# Mutating a minibinder against a bacterial isochorismatase hydrolase

Target, a bacterial isochorismatase hydrolase: MGKFFLDKTNAALVIIDIQDRLAAAMKVKNEVIKNCLHLIELSKMLNIPIVVTEQYPKGLGRTLVEIKEQLPVYQPIEKLTFSCCEEPNFLNEIKKLDKMSIILTGMETHICVLQTCIGLLREGFNVHIVRDAVCSRAKENWKTGIEFMRDAGAAITCTETVLFQLLKVAGTEEFKAISKKIK

Starting binder: LFEDLSEPEQHQAGYLLQVLRDVERQALVEAEARREEGEEDDDDDEDLSPFERAWNRLDRIDERLRRRQ

Folding the sequences together gives this model.
């Protein structure tokens, strides 16, 4: 059961390919952006490391400015592979963080997110897929990706569940700050 | 055209072209959604999250636009 627990000392947040042109093709990009911003804010408050990837940025653009501006440091890992795990810089960075639980967000659910999830599970990480912070251009592809990752052994979760798992108790300053923003 | 790119770059270029076509269509969907802002949502189950309701609404608009051409 330890694979389903999130703790601020053992988690890292990964934001996959939320880039100008890719996001512009997504029906639910505004919801994904909003949820990612909540996760970024809590991660900063709790000192949870954040890793960002970009696929083919010459073609797909850079990480959205709304996200880039909220990152403590903007050092995206660029890749030409769909799986982040096939990019050595990504896998080396994730392993160097020494975190067992990886929170995945981004696009597309059934391509880069799915393939990265499978790669991380193979490497022995616990993976949490934030279902309302990932999307695809087509809803059926998002559904398929979610079901596939669940069957592969990832925990399927949502933004609010992750926020409350990391916060653990009501009444802290972090809880109060986050609660004001998620309504 | 693609022969000057490495094989991984060729795959990225093909993917990019699909994405760019969908960007144009999504802009049309979003323009229509702005025209309908504030209208009913009785076609969506109240059990759905805001994420799912937004997706269902935009899918309906996209389908309507496809039928008109």

All structures and binding changes here are computed predictions, unconfirmed by measurement.

## Q12A and Q18K

The binder's Gln12 hydrogen-bonds to the target's Gln55 and Leu80 backbone and rests against Tyr56, while Gln18 only grazes target Arg137. With alanine and lysine in their places, predicted binding is essentially unchanged, so the starting design stays.

Ala12 keeps only the Tyr56 contact, and Lys18 remains peripheral. The hydrogen bonds of Gln12 appear dispensable, perhaps because water can replace them.

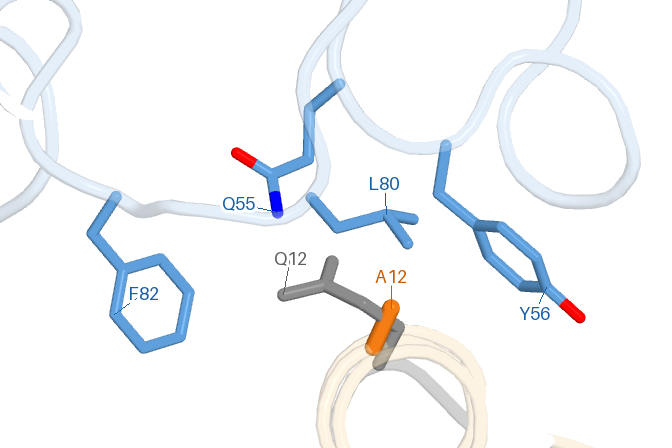
Q12A, with the old side chain in gray, the new one in orange, and target Gln55, Tyr56 and Leu80 in blue. These views use one predicted model apiece and draw its polar contacts as dashes; the description keeps to bonds found in a majority of the models.

## E30M and L58E

This variant removes the charge of binder Glu30, which pairs with target Lys29, and adds one at Leu58, which lies against target Lys27. The predicted effect is negative.

Met30 finds no lasting partner, and Glu58 touches Lys27 without forming a salt bridge. One charge pair is lost and none gained, a plausible cause of the decline.

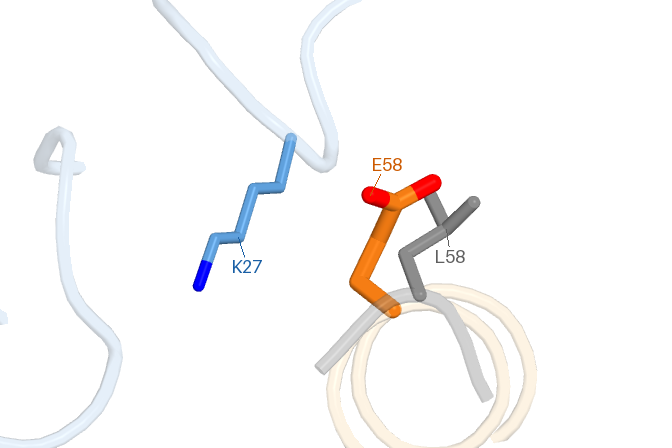
L58E beside target Lys27.

## F51V and E52L

On the binder's second helix, Phe51 contacts target Val28, Glu31, Asp132 and Trp142, and Glu52 brushes target Arg131. Making both aliphatic is neutral in the calculation, and the pair is not kept.

The smaller Val51 no longer reaches Trp142, but Leu52 now does, so one mutation may compensate for the other.

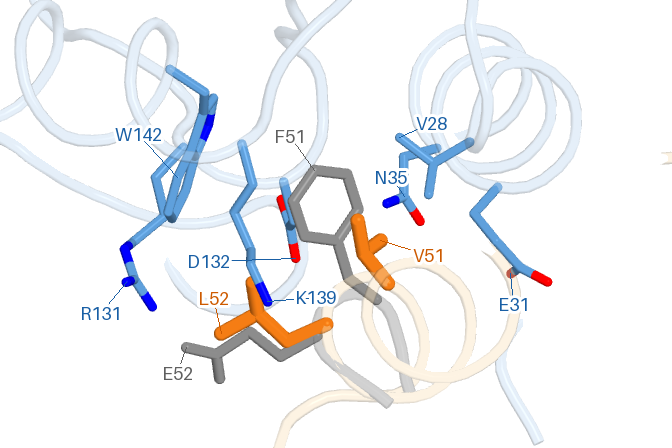
F51V and E52L with target Val28, Glu31, Asp132 and Trp142.

## W55Q and D59Q

Binder Trp55 sits among target Lys27, Val28, Cys135, Lys139 and Trp142, and binder Asp59 forms salt bridges with both lysines. Two glutamines here are predicted to diminish binding sharply.

Neither holds a steady contact, and the first helix also loses contacts with target Met26, Lys27 and Lys29. The patch probably anchors the binder, though the two mutations cannot be weighed separately.

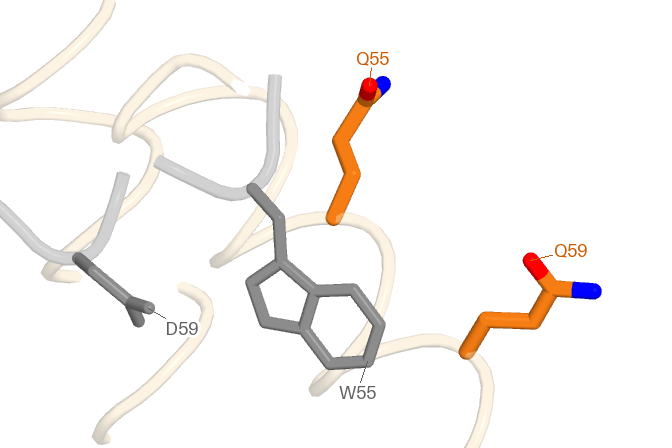
W55Q and D59Q, with the old binder laid onto the new pose.

## Q18N and Q26Y

In the binder's first helix, Gln18 skims target Arg137, and Gln26 lies along target Ala25, Met26 and Lys27. The change to asparagine and tyrosine is disfavored by the calculation.

Yet Asn18 gains hydrogen bonds to Arg137, and Tyr26 to the backbone of Met26 and Lys27. Binder Val19 does lose target Leu60, but the contacts offer no clear explanation. Extra hydrogen bonds need not improve a design.

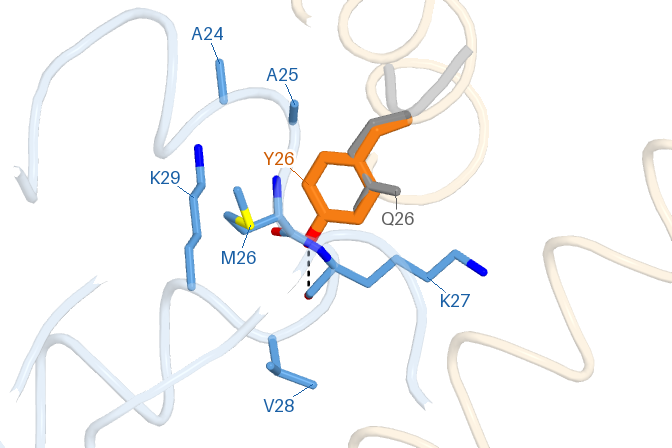
Q26Y alongside target Ala25, Met26 and Lys27.

## Q26F and D62E

Phenylalanine replaces binder Gln26 on the target's Ala25 to Lys27 stretch, and glutamate lengthens Asp62, a salt-bridge partner of Lys27. Together they have a negative predicted effect.

Glu62 keeps the bridge but not the close packing, Phe26 loses Ala25, and binder Tyr15 loses target Leu22. The larger side chains may fit less snugly.

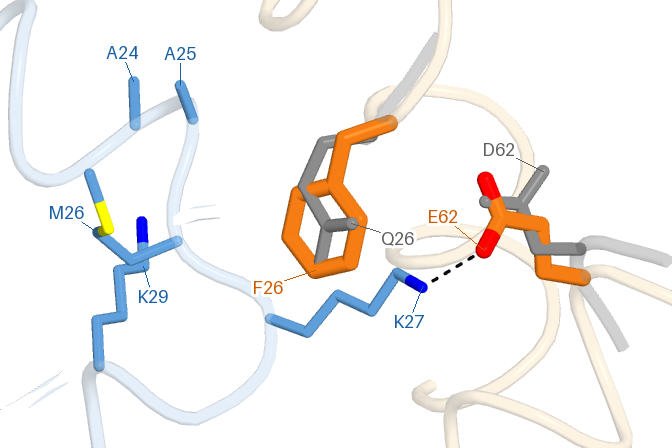
Q26F and D62E near target Ala25, Met26 and Lys27.

## D22W, L58H and D59F

Three binder positions receive rings: Asp22, paired with target Arg137; Leu58, against target Lys27; and Asp59, paired with target Lys27 and Lys139. The calculation disfavors this variant.

Trp22 lies on target Arg137 and Ala138, His58 hydrogen-bonds to the Lys27 backbone, and Phe59 hardly reaches Lys27. Removing two acids from a basic surface probably costs more than the rings return, even though binder Glu52 picks up Lys139.

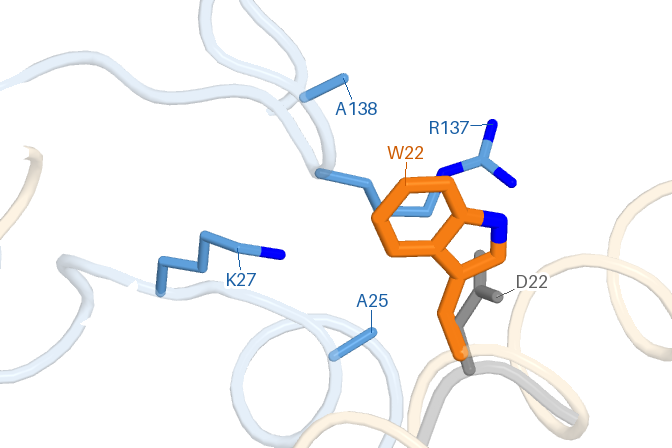
D22W next to target Arg137 and Ala138.

## E9K and F51R

Positive charges replace binder Glu9, which touches target Leu80, and Phe51, which meets target Val28, Glu31, Asp132 and Trp142. Predicted binding stays about level, and neither mutation is adopted.

Arg51 forms a salt bridge with Glu31 and a hydrogen bond to the target's Val134 backbone, whereas Lys9 comes close to target Lys58. Attraction at one site may cancel repulsion at the other.

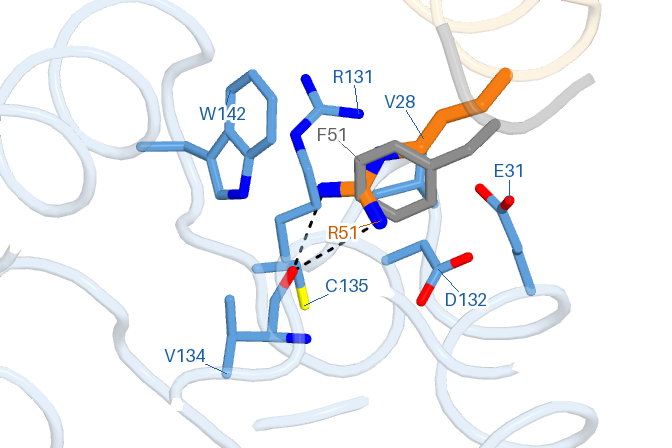
F51R among target Val28, Glu31, Val134 and Trp142.

## Q12S, V19L and Q26F

Binder Gln12 contacts target Gln55, Tyr56 and Leu80; Val19 sits on target Leu22 and Leu60; and Gln26 follows target Ala25 to Lys27. Shrinking the first and enlarging the others is predicted to diminish binding.

Ser12 loses Leu80, and Leu19 trades Leu60 for target Ala25 and Arg137, while Phe26 keeps the same neighbors. Looser packing on the target's leucines could be responsible, but no single mutation can be blamed.

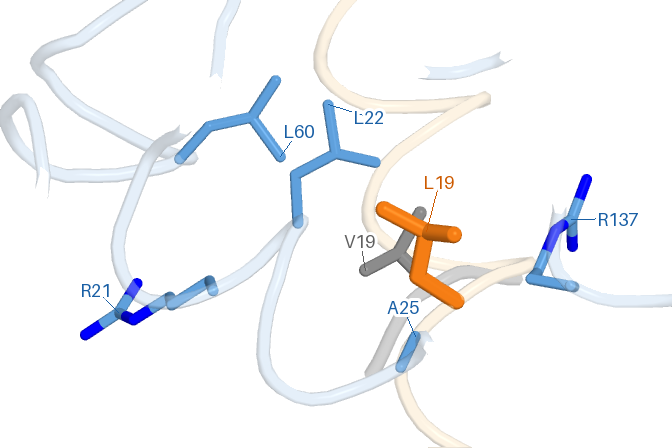
V19L with target Leu22, Ala25, Leu60 and Arg137.

## E9P and V23W

Binder Glu9, beside target Leu80, becomes proline, and Val23, facing target Ala24 and Ala25, becomes tryptophan. The effect on predicted binding is negative.

Pro9 adds target Tyr56, and Trp23 touches just the same two alanines. The contacts do not explain the result, although proline can strain a helix and tryptophan may be too bulky here.

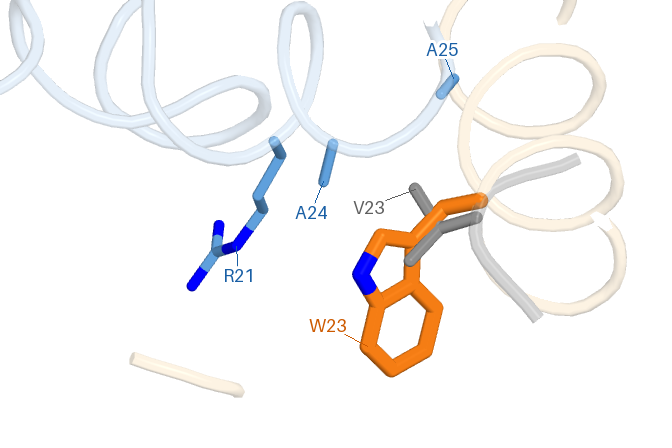
V23W opposite target Ala24 and Ala25.

## Q12R, Y15F and L58T

Binder Tyr15 nestles among target Leu22, Leu60, Phe82 and Ile111 and hydrogen-bonds to Glu108. It loses its hydroxyl, while Gln12 (on target Gln55, Tyr56 and Leu80) becomes arginine and Leu58 (on target Lys27) threonine. The combination is disfavored by the calculation.

Phe15 makes only glancing contacts, Arg12 retains just Leu80, and Thr58 stays on Lys27. The hydroxyl may be what holds the ring in its hydrophobic site.

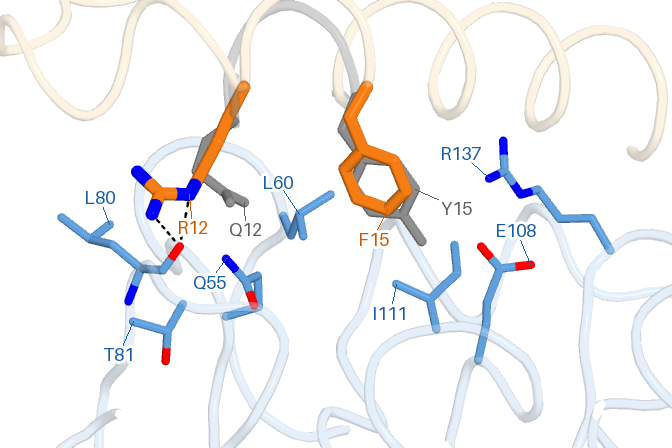
Y15F and Q12R with target Gln55, Leu80, Glu108 and Ile111.

## E9R and Q12Y

Binder Glu9 and Gln12 both touch target Leu80, and Gln12 also meets target Gln55 and Tyr56. Arginine and tyrosine make no appreciable difference to predicted binding, leaving the starting sequence as the best design so far.

Arg9 has no stable partner, while Tyr12 leans on target Gln55, Tyr56 and Phe82. Ring packing may stand in for the glutamine's contacts.

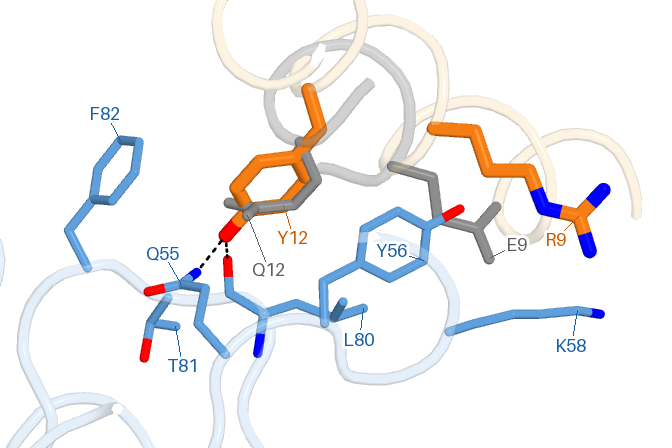
Q12Y and E9R near target Gln55, Tyr56, Lys58 and Phe82.

## Y15R, Q26F and E30Q

This variant alters binder Tyr15, bonded to target Glu108 amid hydrophobic residues; Gln26, along target Ala25 to Lys27; and Glu30, paired with target Lys29. It is predicted to diminish binding.

Arg15 forms a salt bridge with Glu108 but gives up the ring's packing and approaches the like-charged target Arg137. Phe26 exchanges target Met26 for Arg137, and Gln30 loses the Lys29 bridge. The new charge pair seems insufficient to cover these losses.

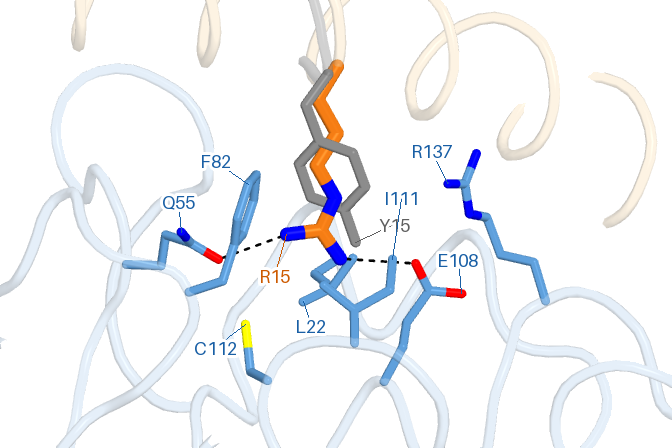
Y15R among target Phe82, Glu108, Ile111 and Arg137.

## Y15H, F51W and N56V

Histidine replaces binder Tyr15 at the target's Glu108 site, tryptophan replaces Phe51 by target Val28 and Trp142, and valine replaces Asn56, which hydrogen-bonds to target Lys139. The predicted effect is strongly negative.

His15 and Val56 scarcely touch the target, and binder Trp55 loses Trp142. Since Trp51 keeps its neighbors, the losses at 15 and 56 are likelier causes, though its larger ring might disturb Trp55.

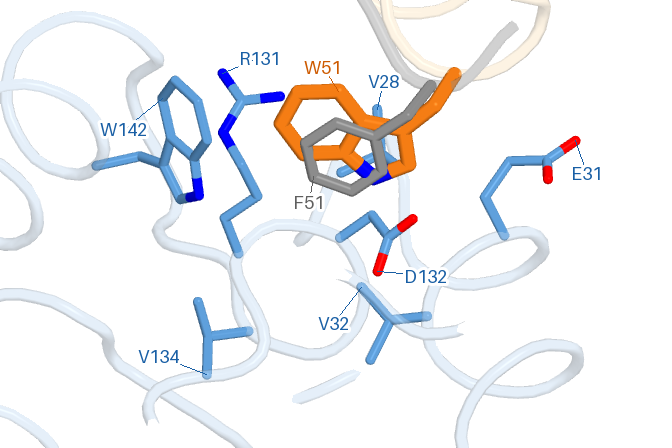
F51W with target Val28, Glu31, Asp132 and Trp142.

## Q26L and W55V

Binder Gln26, on target Ala25 to Lys27, becomes leucine. Trp55, which spans target Lys27, Val28, Cys135, Lys139 and Trp142, becomes valine. The calculation heavily disfavors the pair.

Leu26 preserves its contacts, but Val55 reaches only Val28, and binder Glu30 parts from target Lys29. Both variants lacking Trp55 fall steeply, suggesting that its broad ring is an anchor.

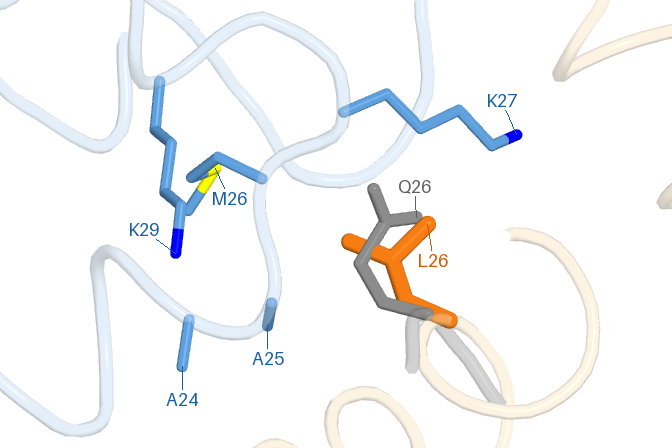
Q26L against target Ala25, Met26 and Lys27.

## V23A and L58Q

Binder Val23, opposite target Ala24 and Ala25, is trimmed to alanine, and Leu58, on target Lys27, becomes glutamine. These mutations are predicted to boost binding, and both carry forward in the best design so far.

Each keeps its partners. Binder Leu20 now reaches target Arg21, Gln26 hydrogen-bonds to target Lys27, and Phe51 meets target Val32, although Asp59 loses its Lys27 salt bridge. Alanine may let the helix settle closer, and glutamine may better suit a charged neighbor, but neither is tested alone.

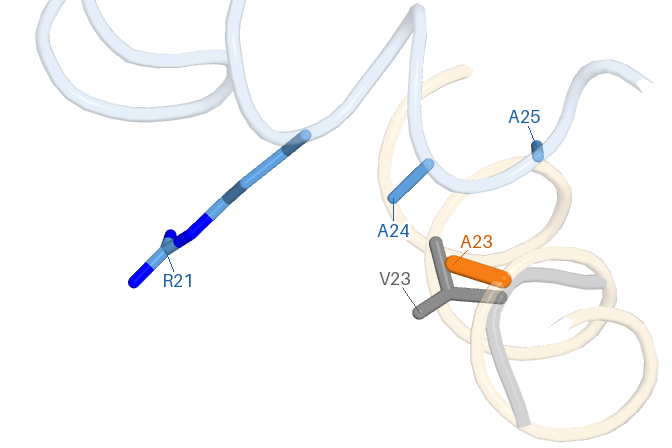
V23A facing target Arg21, Ala24 and Ala25.

## H11V, E30D and E52D

In the best design so far, His11 has no steady target contact, Glu30 pairs with target Lys29, and Glu52 brushes target Arg131. Introducing valine and shortening both acids has a positive predicted effect, and all three mutations are kept.

Val11 packs against target Phe82, as binder Gln12 now does. Asp30 retains the Lys29 bridge, and Asp52 forms one with Arg131. The added packing and charge pair probably outweigh the contacts that binder Phe51 loses with target Glu31 and Val32.

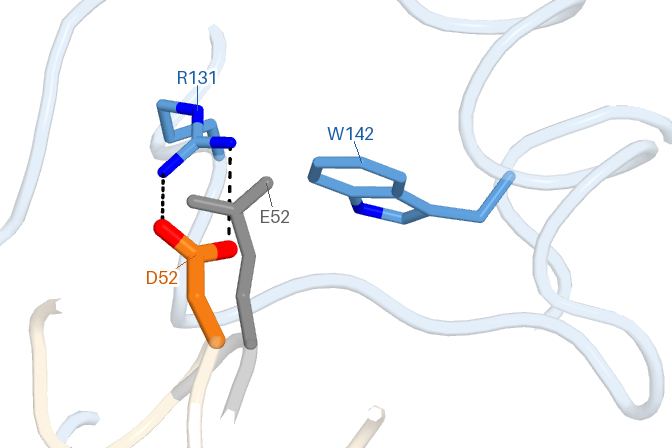
E52D beside target Arg131 and Trp142.

## The design with H11V, V23A, E30D, E52D and L58Q

The overall best design is strongly favored over the start by the calculation, and its interface is modelled with confidence.

Final binder: LFEDLSEPEQVQAGYLLQVLRDAERQALVDAEARREEGEEDDDDDEDLSPFDRAWNRQDRIDERLRRRQ

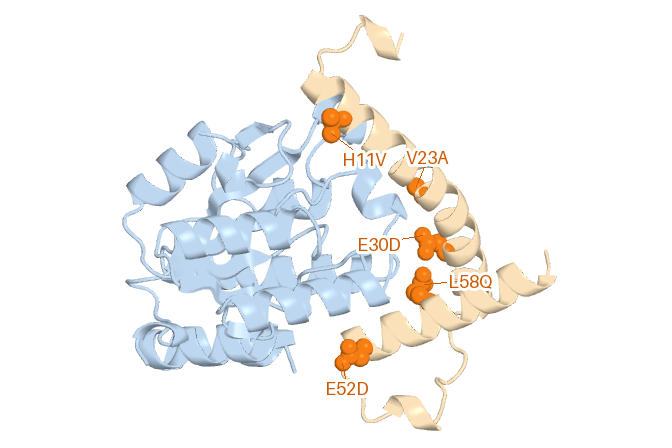
The final complex, with the target in pale blue, the binder in pale orange and the mutated side chains as orange spheres.

## What this target wants from a binder

Because mutations always come in groups here, each preference is an inference. The predictions favor two aromatic anchors on the binder: Tyr15, combining hydrophobic packing with a hydrogen bond to target Glu108, and Trp55, lying among target Lys27, Val28, Lys139 and Trp142.

Around them, the predictions favor acids at binder positions 22, 30, 52 and 62, facing target Arg137, Lys29, Arg131 and Lys27 respectively. They also favor a small hydrophobic residue at 11, alanine at 23 and glutamine at 26 and 58, with Val19, Asn56 and Asp59 retained. Binder positions 9, 12 and 51 appear more tolerant.

The calculations argue against replacing either anchor, removing the charge from salt-bridging acids, or placing bulky rings at binder positions 23 and 26.